User: A tyrosine on one of the target's helices sits where two helices of my minibinder meet the surface. The target is a bacterial polymerase nucleotidyl transferase domain-containing protein.

Target sequence: MAVKTLHTKDEILKLLEENREQIKEFGVSKLGLFGSYAKNEQTEESDMDFLVLFDEGQKNYDNLFHTAEYLESLFGCEVDVLTDKSISSWLKPYIDEHIVYVEFND

Starting binder: SDEVKALADIFFNPDAELDEEDLIRALRFILPGDDEAVREILAELEAIEDPVERGKAFMRILRRLAKRSPEARKRVKTFFNAYGLQ

Here is the predicted structure of the unmutated complex.
């Protein structure tokens, strides 16, 4: 039986783009991949970390909840989601160092 | 309410001292009458020293609680939406 492979950064970004229509339905304007997966340092024990940004008026818990559930289903692993309010202004520079964004709106 | 927003700011603000009483109050709002669950969650969060990891853990806990019951989901939504309107 084949062992499930770890997603690479590039595979994650490609899957996000391929599934953009569903992600947009949650009011998501942009996803930022950060943490070990953004640095290609992930192991089988790593969580997949996302910063979620919403279109105006779409930031609410239902949309965040459904985004997290969808991403876990899409990637088959636990996903941690944060919003910009979940990250204080002093922590943002550390996350931004390696964060990679996918934008879903023009 | 304003009290819930203040507790959320304390929890996610690195310049604020993390007050156990404030955390207990927030968790009791979400989980009324379930002191055992409140104590377990508090212990989990207090064991995490890194603020980024603590923030991730808190968001993961909110999702876990939101799956527990329709009432818990309603209280999590109330907490988050008050916090997220800042």
């Amino acid at each position: 039986m084949a062992v499930k492979t770890l997603h690479t950064k590039d595979e994650i970004l490609k899957l996000l783009e391929e599934n953009r229509e569903q992600i947009k339905e949650f009011g998501v304007s942009k996803l930022g991949l950060f943490g070990s997966y953004a640095k290609n340092e992930q192991t089988e024990e790593s969580d997949m970390d996302f910063l979620v940004l919403f279109d105006e008026g779409q930031k609410n818990y239902d949309n965040l909840f459904h985004t997290a559930e969808y991403l876990e289903s899409l990637f088959g692993c636990e996903v941690d989601v944060l919003t910009d309010k979940s990250i204080s202004s002093w922590l943002k520079p550390y996350i931004d160092e390696h964060i990679v964004y996918v934008e879903f709106n023009d | 309410s304003d009290e819930v927003k203040a507790l959320a700011d304390i929890f996610f603000n690195p310049d604020a001292e993390l007050d156990e009483e404030d955390l207990i109050r927030a968790l009791r709002f979400i989980l009324p009458g379930d002191d055992e669950a409140v104590r377990e969650i508090l212990a989990e969060l207090e064991a995490i020293e890194d603020p980024v990891e603590r923030g991730k853990a808190f968001m993961r806990i909110l999702r876990r609680l939101a799956k527990r019951s329709p009432e818990a989901r309603k209280r999590v939504k109330t907490f988050f939406n008050a916090y997220g309107l800042q």

What surrounds that tyrosine?

Reply: It is the target's Tyr61, and Phe65 lies a turn away. The site also includes the acidic Asp47, Asp49, Asp62, Glu69, Glu72 and Asp80, and a patch around Ser86, Trp90 and Leu91. The binder approaches mainly with its fourth and fifth helices. All structures and binding changes here are computational predictions, not observations. Each mutant is compared with the incumbent, the best design so far.

User: What does Gly55Thr do in the binder's fourth helix?

Reply: It is predicted to be advantageous. Glycine only grazes target Leu82, whereas threonine rests against target Ser86, plausibly filling a small gap. Binder Arg63 loses its hydrogen bond to the backbone of target Val79, but the mutant becomes the incumbent.

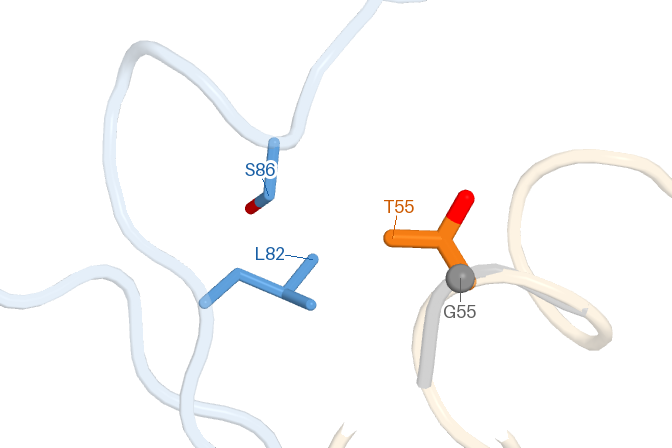
Gly55Thr beside target Leu82 and Ser86, with the old side chain gray, the new one orange and target residues blue. These views use one predicted model apiece and draw its polar contacts as dashes; some don't hold up in repeat predictions, and the text doesn't count them.

User: And Phe12Gln, in a binder loop?

Reply: It is predicted to be tolerated. The ring's contact with target Ser86 gives way to a faint touch on target Lys85, and binder Arg63 regains its backbone bond. The ring seems dispensable, but the incumbent stays.

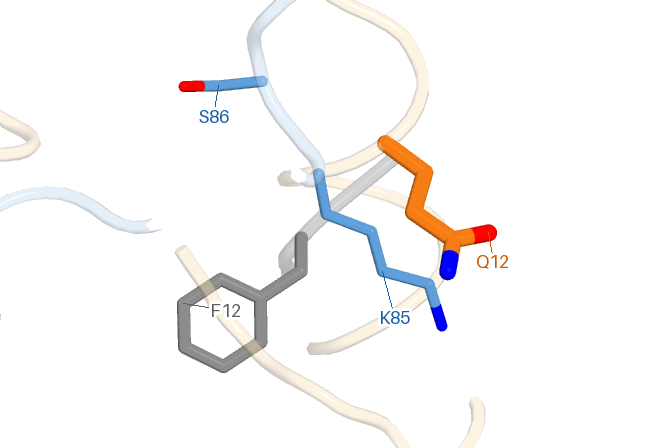
Phe12Gln with target Lys85 and Ser86.

User: What about Tyr83Phe, in the fifth helix?

Reply: The modelled interface is about as good as before. Tyrosine lies against target Lys85 and hydrogen-bonds to the backbone there and at Ser86. Phenylalanine, lacking the hydroxyl, makes no lasting contact. Binder Arg63 again recovers its backbone bond, which may compensate. The replacement is not kept.

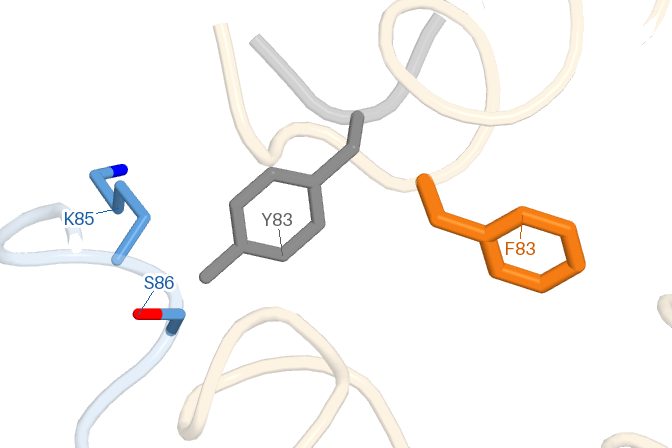
Tyr83Phe near target Lys85 and Ser86.

User: Suppose Leu62Met, Ala66Leu and Val76Phe come together?

Reply: That mutant is expected to be a much weaker binder, and has no reliable modelled pose. The original residues all lie near target Tyr61, with binder Ala66 also meeting target Phe65. Larger side chains may crowd these rings, though no single replacement can be blamed.

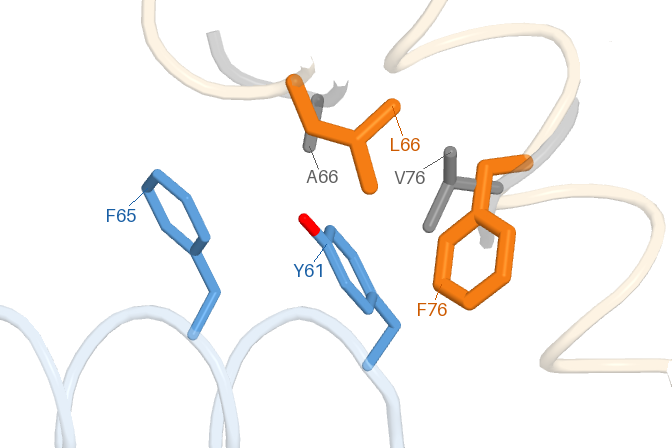
Ala66Leu and Val76Phe with target Tyr61 and Phe65.

User: How does Arg63Val fare?

Reply: It is predicted to be severely damaging. This fourth-helix arginine lies along target Phe65 and Ala68 and forms salt bridges with Glu69 and Glu72. The mutant cannot be placed with confidence, probably because valine has neither the reach nor the charge.

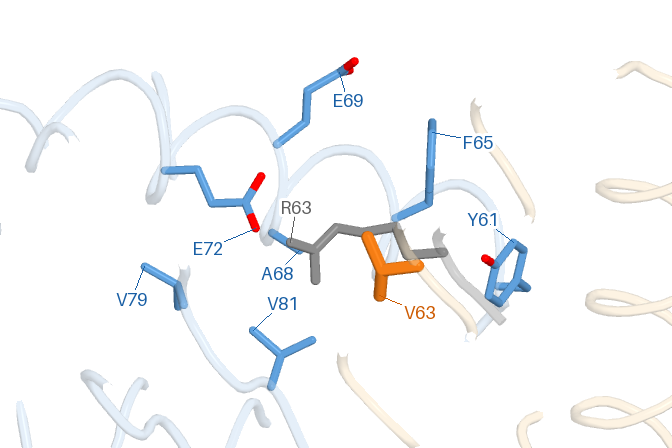
Arg63Val amid target Tyr61, Phe65, Ala68, Glu69, Glu72, Val79 and Val81.

User: What happens with Glu17Gln, Lys77Glu and Asn81Gln?

Reply: The modelled interface deteriorates. Binder position 17 stays out of contact. Glu77 still meets target Tyr61 but loses lysine's salt bridge to target Asp62, which it may repel. Gln81 gives up asparagine's contact with target Asn60 and its hydrogen bond to the Tyr61 backbone. A new backbone bond from binder Gly84 to target Lys59 does not rescue the combination.

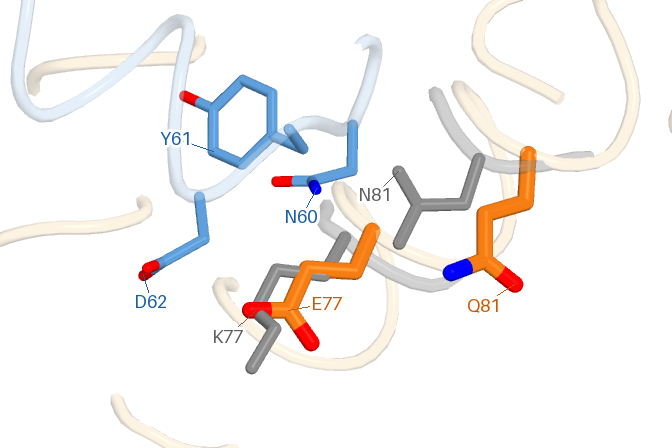
Lys77Glu and Asn81Gln beside target Asn60, Tyr61 and Asp62.

User: And Phe80Met, in the fifth helix?

Reply: This mutant is predicted to bind more tightly and becomes the incumbent. Phenylalanine touches target Asn60, Tyr61, Leu64 and Thr83, while methionine keeps only Tyr61. However, binder Leu85 now meets target Asn60 and bonds through its backbone to Lys59, and binder Arg63 regains target Val79. Flexible methionine may let the helix settle better, even as binder Pro14 and Ala66 lose contact with target Ser88 and Tyr61, respectively.

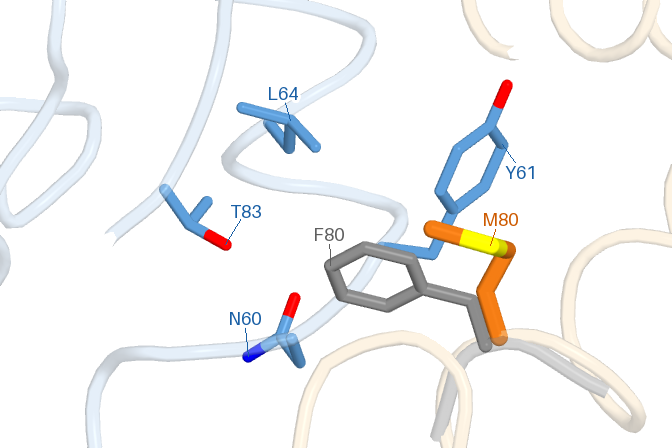
Phe80Met with target Asn60, Tyr61, Leu64 and Thr83.

User: What does Met59Glu do?

Reply: Predicted binding is essentially unchanged. This fourth-helix methionine only skims target Leu64, Val81, Leu82 and Ser86. Glutamate leans on Leu82, and binder Ala66 returns to target Tyr61, but the incumbent keeps methionine.

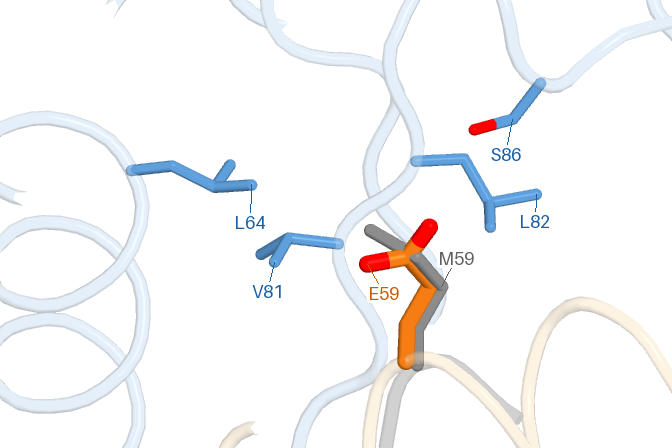
Met59Glu near target Leu64, Val81, Leu82 and Ser86.

User: How about Arg63Lys with Gly84Phe and Gln86Asn?

Reply: Together they are predicted to be highly damaging. Lys63 retains target Phe65 and Glu72 but loses Ala68, Glu69 and Val79. Phe84 gains contact with target Thr83, Lys85 and Ser86, while Asn86 is out of reach. Binder Lys67 also loses its salt bridge, and Leu85 its backbone bond. Lysine may be unable to imitate arginine's broad, branched tip, but the bulky phenylalanine could also contribute.

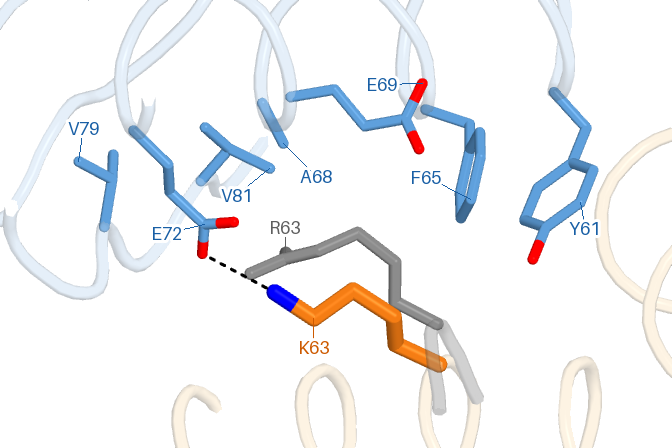
Arg63Lys among target Tyr61, Phe65, Ala68, Glu69, Glu72, Val79 and Val81.

User: And Lys67Tyr alone, in the fourth helix?

Reply: The mutant is predicted to bind more weakly. Tyrosine preserves the contact with target Phe65 but reduces the salt bridge with Glu69 to a hydrogen bond. Binder Arg63 loses its bridge to that glutamate too, suggesting that this spot prefers positive charge.

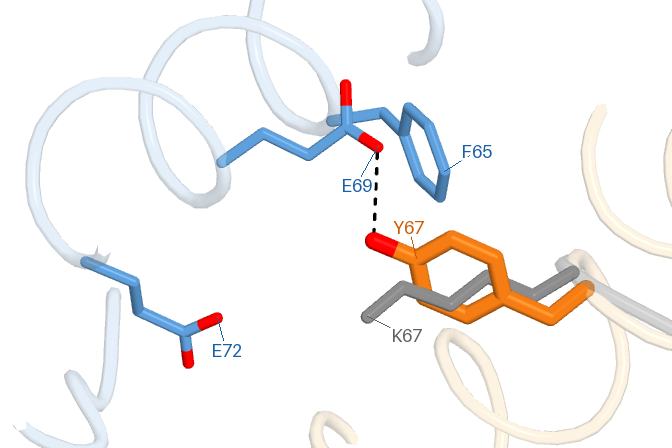
Lys67Tyr beside target Phe65, Glu69 and Glu72.

User: What comes of Lys56Tyr, Arg73Tyr and Gln86Asn?

Reply: The set is predicted to be tolerated. Tyr56 loses the salt bridge to target Asp49, keeps Asp80 and Leu82, and reaches Phe34. Tyr73 lies against target Tyr61 and Phe65, hydrogen-bonding to Asp62 where arginine made a salt bridge. Asn86 remains marginal. Aromatic contact may offset the lost charges, and the incumbent stands.

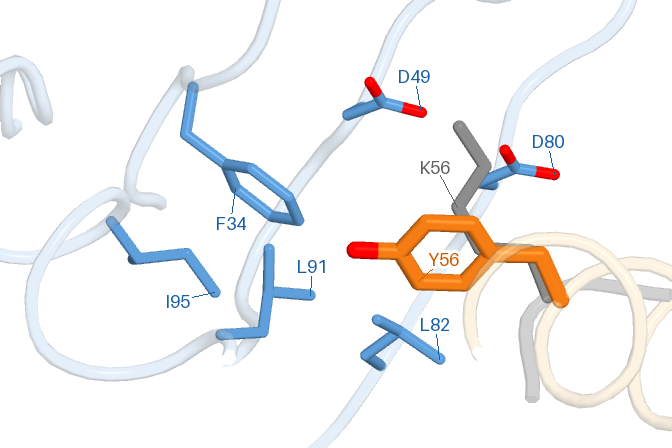
Lys56Tyr with target Phe34, Asp49, Asp80, Leu82, Leu91 and Ile95.

User: What about Gln86Met, at the binder's tip?

Reply: The modelled interface deteriorates. Glutamine just brushes target Lys59 and Lys85, whereas methionine settles against Lys59 and Asn60. Meanwhile, binder Asn81 loses its bond to the target Tyr61 backbone, and binder Leu85 leaves Asn60 and Tyr61. The new contact seems to displace more useful ones.

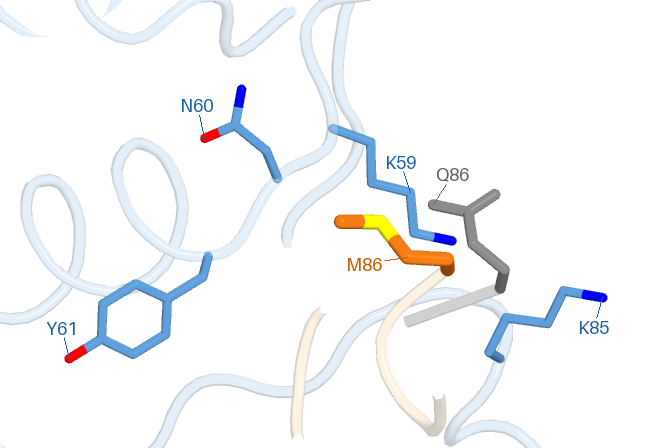
Gln86Met near target Lys59, Asn60, Tyr61 and Lys85.

User: And Met59Lys?

Reply: It is expected to be a far weaker binder, with no trustworthy pose. Methionine's light contacts do not explain this. Since glutamate is tolerated here, the trouble may be another positive charge among the binder's own Lys56, Arg60 and Arg63.

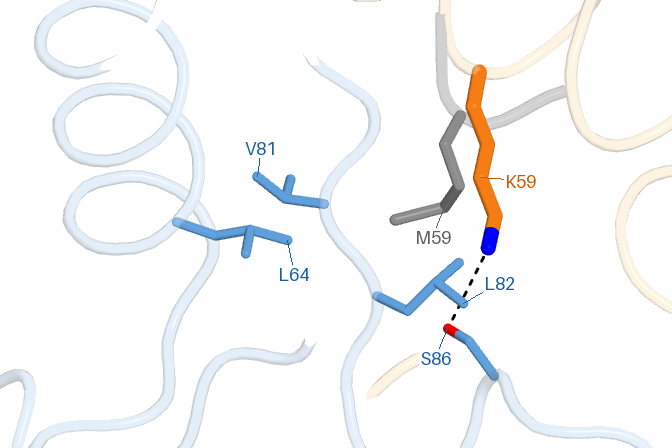
Met59Lys with target Leu64, Val81, Leu82 and Ser86.

User: How do Tyr83Trp, Leu85Lys and Gln86Thr fare?

Reply: The modelled interface deteriorates sharply. Binder Leu85 nestles among target Lys59, Asn60, Tyr61 and Thr83, but lysine holds none of them. Trp83 makes no stable contact and Thr86 very little. Farther away, binder Ala66, Lys67 and Arg73 all lose target Phe65. Losing the leucine is a plausible cause, though it is not isolated.

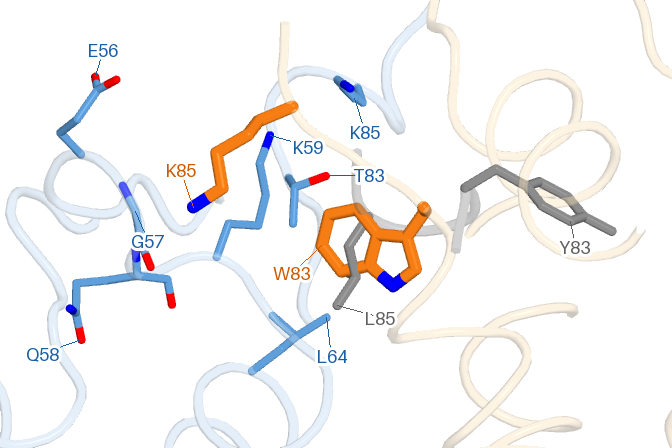
Leu85Lys and Tyr83Trp, with the old binder laid onto the new pose, beside target Glu56, Gly57, Gln58, Lys59, Leu64, Thr83 and Lys85.

User: What about Pro14Trp, Arg60Tyr and Arg73Trp?

Reply: This mutant is predicted to bind much more weakly, and its placement is uncertain. Binder Pro14 has no stable contact to lose, but Arg60 pairs with target Asp47 and Asp80, and Arg73 with Asp62. Because tyrosine at 73 belongs to a tolerated set, losing Arg60 or adding tryptophan's bulk seems the likelier cause.

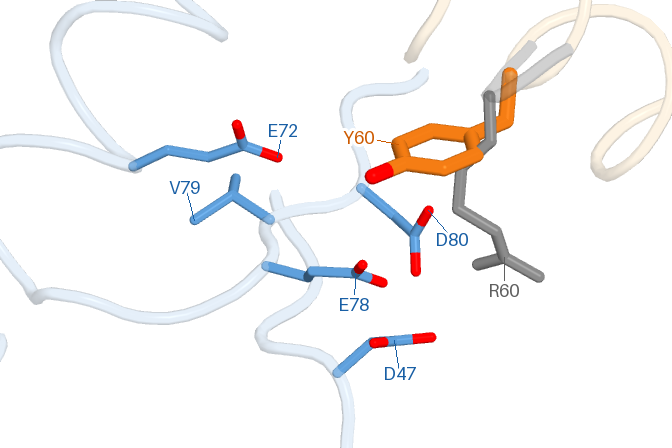
Arg60Tyr, with the mutant laid onto the earlier design's pose, near target Asp47, Glu72, Glu78, Val79 and Asp80.

User: And Lys77Ala, Ala82Ile and Gly84Ala, all in the fifth helix?

Reply: The combination is predicted to be advantageous and becomes the incumbent. Ala77 keeps target Tyr61 while giving up the salt bridge to Asp62. Ile82 has no lasting target contact, and Ala84, like glycine, only grazes target Lys85. Contacts do not explain the gain, though alanine's preference for helices might. Losing that salt bridge alone therefore seems unlikely to explain the Lys77Glu combination's decline.

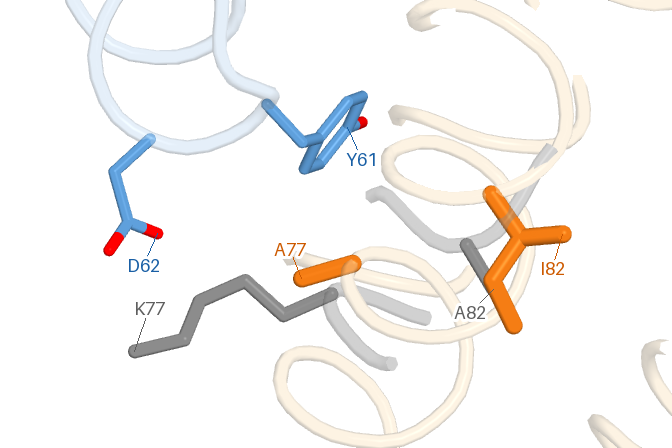
Lys77Ala and Ala82Ile with target Tyr61 and Asp62.

User: What do Pro51Glu, Val52Leu and Arg73His do?

Reply: The modelled interface improves, making this the incumbent. In the fourth helix, Glu51 keeps proline's contact with target Trp90, adds Leu91, and hydrogen-bonds to Ser88 and Trp90. Leu52 reaches target Ile95 in place of Leu91 and Tyr94. His73 trades arginine's bonds to target Asp62 and His66 for a hydrogen bond to Asp62, and touches Tyr61 as well as Phe65. Binder Thr55 also regains target Ser86. The credit belongs to the set.

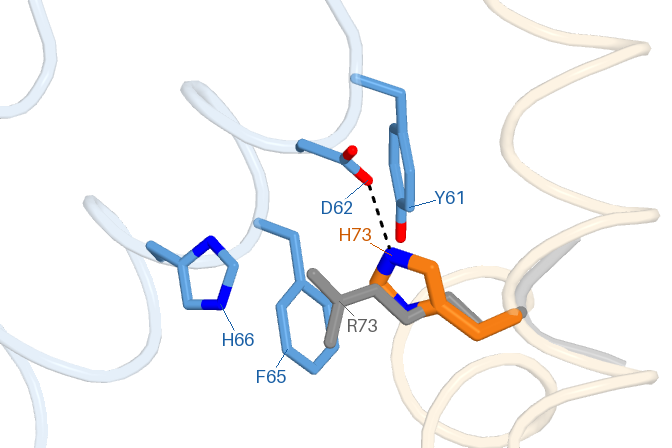
Arg73His beside target Tyr61, Asp62, Phe65 and His66.

User: And Lys67Arg?

Reply: It is predicted to be tolerated, with no clear gain. Arginine keeps target Phe65 and the salt bridge to Glu69, and adds a bridge to Glu72. Either positive side chain seems to serve, and lysine stays.

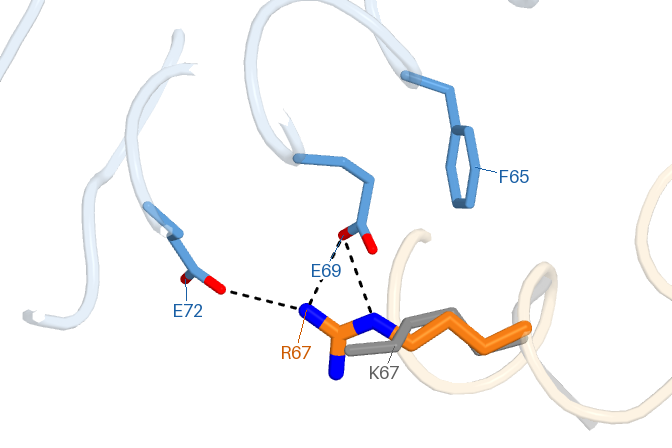
Lys67Arg with target Phe65, Glu69 and Glu72.

User: Which design comes out best, and what does this target want?

Reply: The best carries Pro51Glu, Val52Leu, Gly55Thr, Arg73His, Lys77Ala, Phe80Met, Ala82Ile and Gly84Ala. It is expected to be a much stronger binder than the start, with a confidently modelled interface.

Final binder: SDEVKALADIFFNPDAELDEEDLIRALRFILPGDDEAVREILAELEAIEDELERTKAFMRILRRLAKRSPEAHKRVATFMNIYALQ

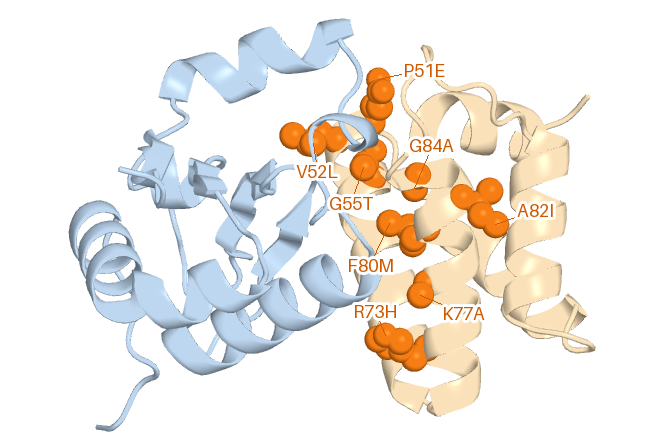
The final complex, with the target pale blue, the binder pale orange and side chains that differ from the start as orange spheres.

The predictions favor a close fit around target Tyr61 and Phe65, supplied by the binder's small Ala66, Val76 and Ala77, flexible Met80, His73 and Leu85, with Asn81 bonding to the target backbone. For target Glu69 and Glu72, they favor arginine at binder position 63 and a positive side chain at 67. The best design also keeps Lys56 and Arg60 against the target's aspartates, and covers the patch from Ser86 to Ile95 with Glu51, Leu52 and Thr55.

They disfavor valine at binder position 63, tyrosine at 67, lysine at 59 and methionine at 86. Less certainly, since these come from combined replacements, they argue against bulk at 66 and 76 and against losing Arg60, Asn81 or Leu85.